Designing a minibinder for bile acid 7-alpha dehydratase

The starting design is a helical minibinder of 63 residues. Its second helix, third helix and C-terminal tail lie against the target, bile acid 7-alpha dehydratase from Spongiibacteraceae. Every structure and binding outcome described here is computed, not measured.

Target sequence: MTASLNALLAIETIKKLKYTYLRAVDTHDWELLTTTLSEDCSARYDDGKYSFDNRDQLINGLKGHMDSPQVITMHNCHHPEIEFIDESTATGKWYLQDLVFNKDQNWMLFGTAIYTDQYRLDDGIWRICHTEYQRIMETINAPIPATLSFTYSMFDHQ

Starting binder: MKIKDLTPEEVRALARRVAKYMGNGDPEFLEFLVPALGRLAAEGFDAEADPEEARDAIFPRPQ

The two are predicted to dock like this:
Amino acid sequence: MTASLNALLAIETIKKLKYTYLRAVDTHDWELLTTTLSEDCSARYDDGKYSFDNRDQLINGLKGHMDSPQVITMHNCHHPEIEFIDESTATGKWYLQDLVFNKDQNWMLFGTAIYTDQYRLDDGIWRICHTEYQRIMETINAPIPATLSFTYSMFDHQ
Amino acid sequence: MKIKDLTPEEVRALARRVAKYMGNGDPEFLEFLVPALGRLAAEGFDAEADPEEARDAIFPRPQ
């Protein structure tokens, strides 16, 4: 397989990796999320207000805020700019749109951001070894508008 | 000074500062912030009583 074809296949593998990460977060699938992250994965969200030094810390941090059937999110990433540093390391920039509904605390958020990720190929498997984002903008409704009705949530039976 | 040490009057004053910091003068927003901060204070939340830390305590956002 040519070097150019190998790079294109790796790009598609990295895209799938990021999509899996986001789906794991939005579906509260913490075991699936674990598979997307290297053990030493670090994270910096919101200009370092939330920083995690390894996978366990990152997952525990997310669970502390999101492991409730009353927290409903959607993360959509687009337009990846994926660049290889070498055959086993890459970076990715992604536009993010996110929705958060925190029904426990009665607020909601719509925001946009740019992820800056690092990826590493370890033993034939691409994983996220660093993830961070920088907000472009963030809006909050507090309380959730009284006229907003949830007609369905996948977590209604939890 | 920490959120946990605030009197009810100081909670309301901080809520106004948070609303100003967030650029939202709607009375409904302020009426949301006051009890949210009051609960954090009653629960002993150990964050600084300034607008940015109060906002982050009310709206925790590691998403």
């Amino acid at each position: 397989m040519t070097a150019s074809l190998n790079a294109l296949l790796a790009i598609e593998t990295i895209k799938k990796l990021k999509y899996t990460y986001l789906r794991a977060v939005d579906t509260h699938d913490w075991e699936l999320l674990t598979t997307t992250l290297s053990e030493d994965c670090s994270a910096r969200y919101d200009d370092g207000k939330y920083s995690f030094d390894n996978r366990d810390q990152l997952i525990n941090g997310l669970k502390g805020h999101m492991d409730s059937p009353q927290v409903i999110t959607m993360h959509n990433c687009h337009h990846p700019e994926i660049e290889f540093i070498d055959e086993s390391t890459a970076t990715g920039k992604w536009y993010l749109q996110d929705l958060v509904f925190n029904k426990d605390q009665n607020w909601m958020l719509f925001g946009t951001a740019i992820y800056t990720d690092q990826y590493r190929l370890d033993d034939g498997i691409w994983r996220i070894c660093h993830t961070e984002y920088q907000r472009i903008m963030e809006t909050i409704n507090a309380p959730i508008p009284a006229t907003l009705s949830f007609t369905y949530s996948m977590f209604d039976h939890q | 000074m920490k959120i946990k040490d605030l009197t009810p009057e100081e909670v309301r004053a901080l809520a106004r500062r948070v609303a100003k910091y967030m650029g939202n003068g709607d009375p409904e927003f302020l009426e949301f912030l006051v009890p949210a901060l009051g609960r954090l204070a009653a629960e002993g939340f150990d964050a600084e009583a300034d607008p940015e830390e109060a906002r982050d305590a009310i709206f925790p956002r590691p998403q």

On the binder's second helix, E28 meets target P143, F29 meets target A142, and F32 rests against target N106, W107, A142 and P143. On the third helix, E52 and D56 form salt bridges with target K49, which also lies near binder R55. In the tail, F59 covers target W107, I140 and A142, P60 touches target Q105, and R61 pairs with target D46 and E138.

What happens if the starting binder takes F32→H, R55→M, F59→Y and R61→E together?

Prediction: Computed binding goes down sharply. The design has no reliable placement on the target, so its new contacts are unknown. Making two phenylalanines more polar and putting an acid beside target D46 and E138 could both be costly, but no single mutation can be blamed. The starting design remains the running best.

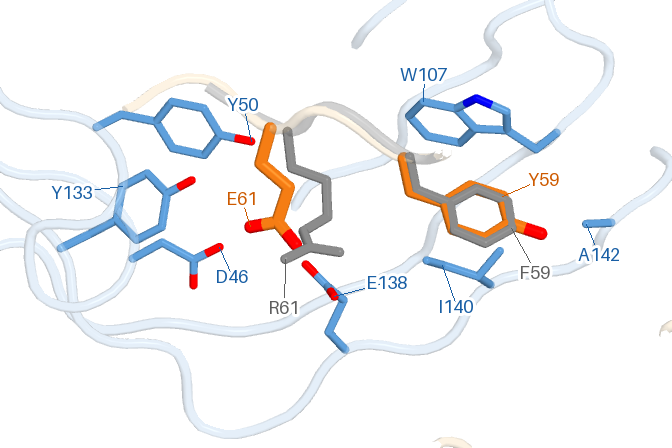
R61→E and F59→Y are laid onto the earlier pose near target D46, W107, E138 and I140, with old side chains gray, new ones orange and target residues blue. Only one of the repeated predictions is pictured each time, with dashes for its possible hydrogen bonds; the description keeps to bonds found in a majority of the models.

What does Q63→F do at the tip of the tail?

Prediction: It is expected to enhance affinity. The glutamine only grazes the target, whereas the phenylalanine settles against target M66 and V100 and makes a backbone hydrogen bond to target Y133. Covering these nonpolar side chains probably outweighs the loss of binder E52's salt bridge. This design becomes the running best.

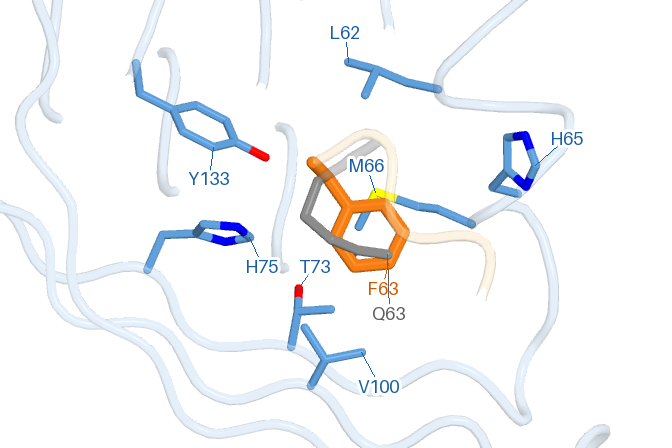
Q63→F is shown with target M66, H75, V100 and Y133.

How does a charge reversal on the third helix, E52→K, fare?

Prediction: Computed binding stays about level. In the running best, E52 has no lasting target contact, and the lysine merely brings a positive charge near target K49. Flexible side chains may be able to ease that repulsion. The mutation is not kept.

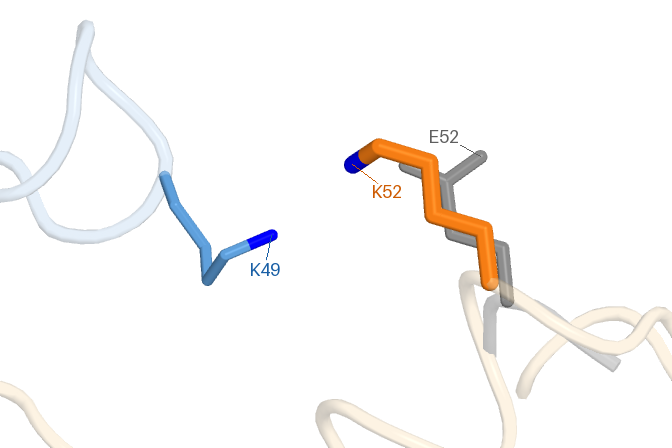
E52→K is shown beside target K49.

What follows from P60→Y in the tail?

Prediction: Affinity is expected to be essentially unchanged. In the running best, the proline touches target H65 and Q105, and the tyrosine exchanges Q105 for target Y50. Binder R61 also gains contact with target Y50 while leaving target L109. The trades seem to cancel, and proline stays.

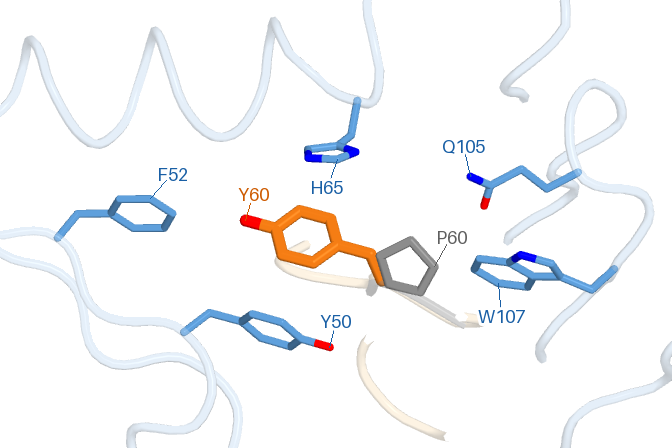
P60→Y appears among target Y50, H65 and Q105.

What if the tail takes both P62→H and F63→Y?

Prediction: The pair is predicted to weaken binding. Both positions keep their partners, with the histidine adding target Y45 and the tyrosine adding target H75, but binder R61 loses a backbone hydrogen bond to target Y50. That loss, or the cost of burying polar groups, may explain the result. Neither mutation is carried forward.

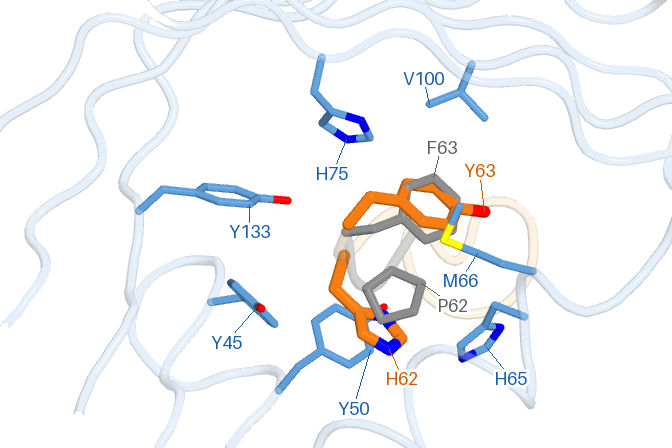
F63→Y and P62→H are drawn with target Y45, Y50, H65, M66 and H75.

How does the complex respond to E28→Q, R55→Y, F59→Q and P62→D?

Prediction: These mutations are predicted to destabilize the complex greatly. Binder Q28 still meets target P143, but binder Y55 and Q59 find no steady partner, and the pose shifts. The aspartate leaves the proline's site at target Y50 and H65 and hydrogen bonds to target H75, close to the acidic target D98. Losing the F59 ring and bringing like charges together are both plausible causes. The running best stands.

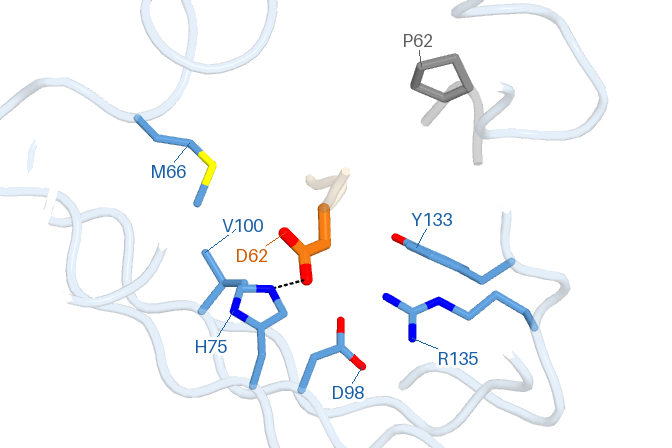
P62→D is shown near target H75, D98, V100 and Y133, with the old binder laid onto the new pose.

What does F59→A do on its own?

Prediction: It is expected to reduce affinity severely. The phenylalanine spans target W107, I140 and A142, while alanine reaches only W107. Binder F32 also loses target N106, and new contacts farther along the tail do not compensate. This nonpolar patch appears to need a large side chain over it, so F59 stays.

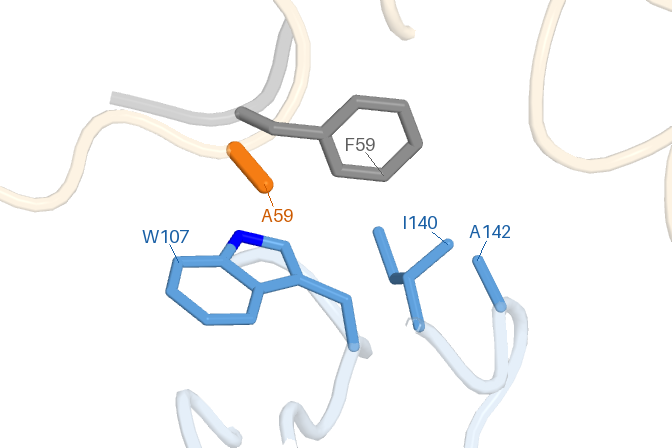
F59→A is shown against target W107, I140 and A142.

What comes of combining F32→H on the second helix with F63→H in the tail?

Prediction: Computed binding goes down. Position 32 loses target W107, and position 63 moves from target M66 and V100 to target Y45, Y50 and Y133. Histidine is smaller and more polar than phenylalanine and probably covers nonpolar surfaces less well, though the two effects cannot be separated. Both phenylalanines stay.

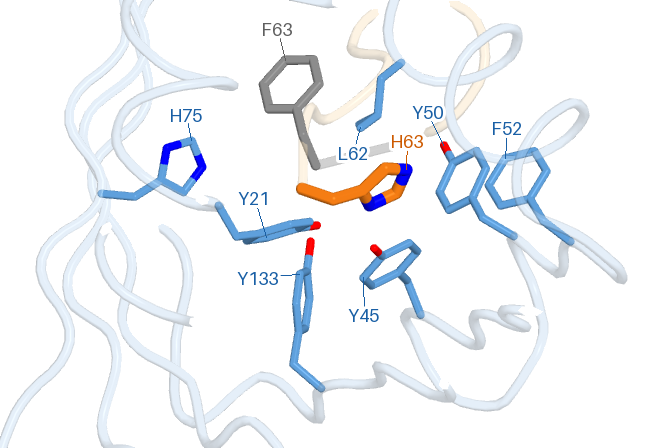
F63→H is drawn among target Y45, Y50, H75 and Y133.

Where do F29→L and P62→I take the design?

Prediction: Together they are predicted to strengthen binding. The leucine touches target A142 as the phenylalanine does. The isoleucine keeps the proline's partners, target Y50 and H65, and extends to target F52 and L62, a nonpolar surface suited to a branched hydrocarbon. Binder R61 regains its salt bridge with target D46, while binder F63 loses its hydrogen bond to target Y133. Both mutations enter the running best.

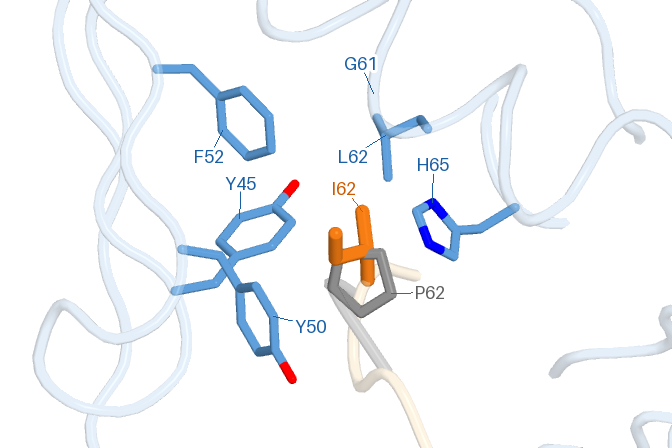
P62→I is shown with target Y50, F52, L62 and H65.

What is the effect of A41→K on the second helix with A57→E on the third?

Prediction: The pair is expected to reduce affinity. Neither position has a steady target contact before or after. Elsewhere, binder L29, R61 and F63 lose packing against target A142, Y50 and L109, respectively. The effect may be indirect, but the contacts do not show how it arises. The design is set aside.

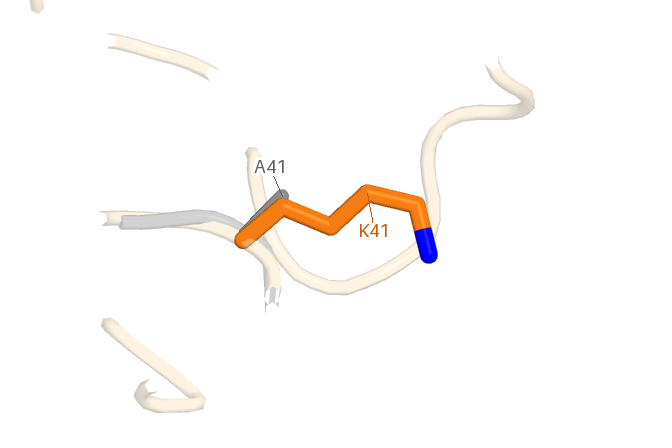
A41→K is shown with no target residue close enough to draw.

How do G25→D, F45→I, R55→M and A57→E work out together?

Prediction: The set is predicted to stabilize the complex. Binder loop positions 25 and 45 and helix position 57 remain without steady target contacts, and binder L29 slips off target A142. The methionine removes a positive charge beside target K49 and just brushes target E138 and I140. Relief of repulsion is a reasonable guess, although no design tests R55→M alone. All four mutations join the running best.

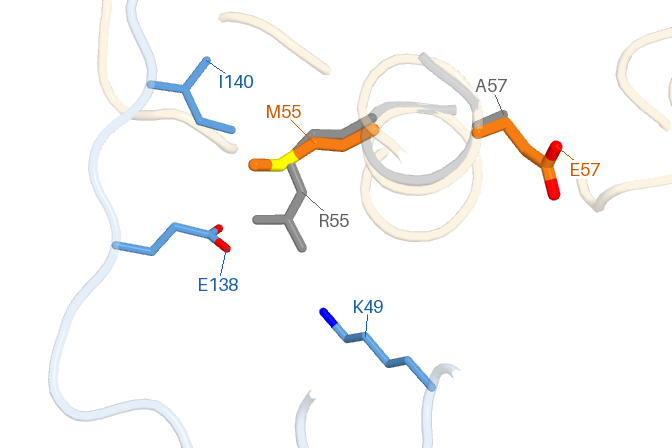
R55→M and A57→E appear with target K49, E138 and I140.

What happens when F32→W accompanies F63→H?

Prediction: Computed binding goes down steeply. The tryptophan keeps the old partners and adds a hydrogen bond to the backbone of target N106. At the tail's tip, F63 in the running best lies against target M66, V100, W107 and L109. Histidine abandons these for hydrogen bonds with target H75, D98, R135 and several tyrosines. Polar groups must shed water to form such bonds, so they may not repay the lost nonpolar contact. Neither mutation is kept.

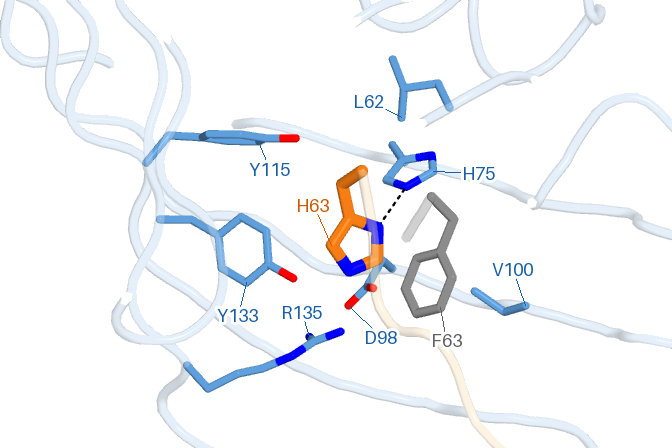
F63→H is shown near target H75, D98, V100 and R135.

What does I62→P, a return to the starting residue, do?

Prediction: It is predicted to weaken binding. Proline no longer reaches target F52 and L62, binder R61 loses its salt bridge with target D46, and binder F63 shifts away from target L109. This single mutation supports crediting isoleucine for the earlier gain, and I62 is retained.

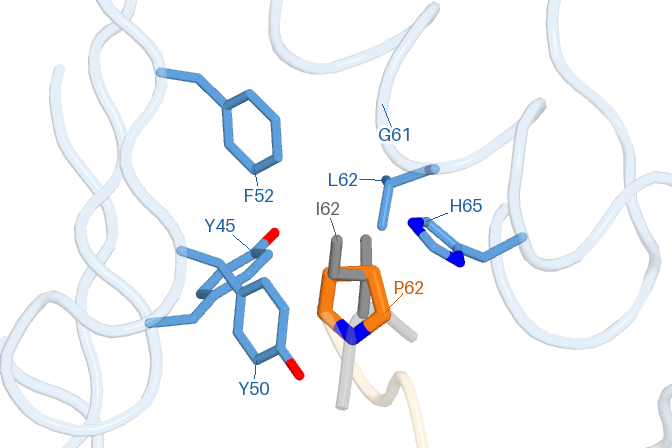
I62→P is drawn with target Y50, F52, L62 and H65.

How does a swap between isomers, I62→L, turn out?

Prediction: Leucine is expected to reduce affinity. It keeps the isoleucine's partners and adds target Y45 and G61, yet binder R61 loses packing against target Y50 and binder F63 leaves target L109. Branching farther from the backbone may seat the neighboring residues less well. The running best is unchanged.

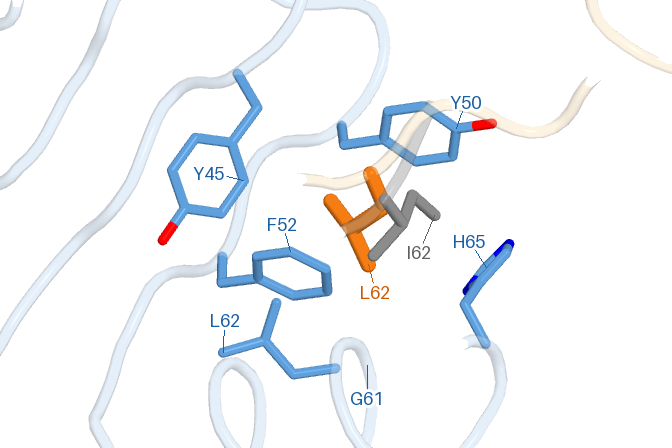
I62→L is shown among target Y45, Y50, F52 and G61.

What if G38→A on the second helix comes with I62→P?

Prediction: The combination is predicted to destabilize the complex. Binder position 38 has no steady target contact as either residue, and the tail changes just as it does with I62→P alone. The proline is therefore the likely cause, and the design is dropped.

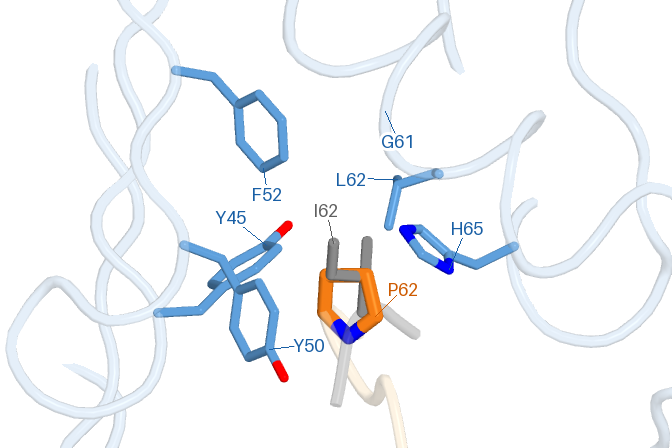
I62→P appears beside target Y50, F52, L62 and H65.

What results from F32→Y together with R61→E?

Prediction: The pair is predicted to weaken binding greatly. The tyrosine hydrogen bonds to the backbone of target Q105 but loses target W107. The glutamate gains a salt bridge with target R135, yet gives up the arginine's bridges to target D46 and E138 and sits near the negative charges of target D98 and E138. Binder E52 and D56 also lose their bridges to target K49. The charge reversal looks costly, though it is not tested alone. Neither mutation is adopted.

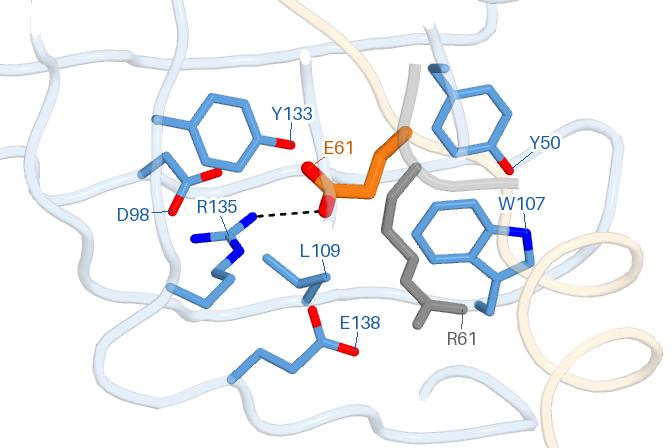
R61→E is shown with target D98, L109, R135 and E138.

How does the tail take an aromatic ring, I62→F?

Prediction: Computed binding goes down. Like leucine, phenylalanine adds target Y45 and G61 to the existing partners. Meanwhile binder R61 loses its bridge to target D46 and its packing against target Y50, and the backbone hydrogen bond of binder F63 moves from target H75 to Y115. The ring seems to gain contact at its neighbors' expense, and isoleucine stays.

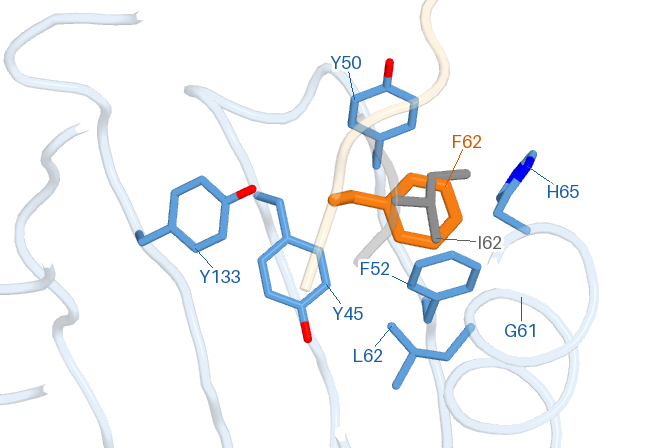
I62→F is drawn among target Y45, Y50, F52, G61 and H65.

The best design overall carries G25→D, F29→L, F45→I, R55→M, A57→E, P62→I and Q63→F, and is predicted to bind far more strongly than the starting design.

Final binder: MKIKDLTPEEVRALARRVAKYMGNDDPELLEFLVPALGRLAAEGIDAEADPEEAMDEIFPRIF

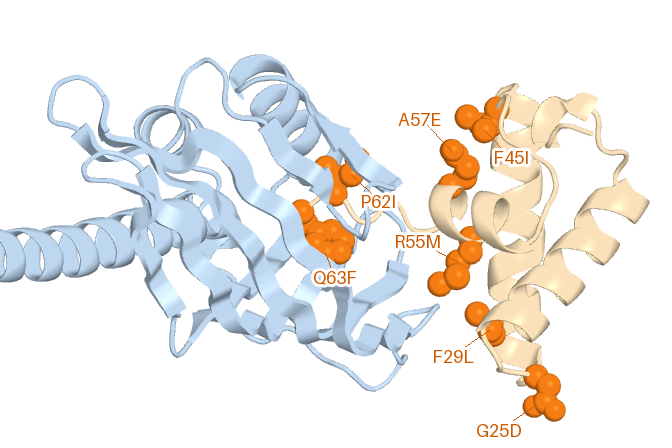
The final complex is shown with the target pale blue, the binder pale orange and the side chains that differ from the start as orange spheres.

For this target, the predictions favor a binder whose tail carries much of the interface. They favor a large nonpolar ring at position 59 over target W107, I140 and A142, and arginine at 61 to pair with target D46 and E138. At 62 they prefer isoleucine against target Y50, F52, L62 and H65, and at 63 phenylalanine against target M66, V100, W107 and L109. On the helices, the favored design keeps F32 against target W107, with acidic side chains and an uncharged position 55 near target K49. The evidence for binder positions 32, 55 and 61 comes only from combined mutations, and the charge at 52 makes little difference where it is tested.

The predictions argue against shrinking binder F59, placing acids at 61 or 62, or putting more polar rings at 32 and 63. Extra contacts are no guarantee of stronger computed binding: at position 62, leucine and phenylalanine touch more of the target than isoleucine does, yet the preferred side chain is the one that appears to leave its neighbors well seated.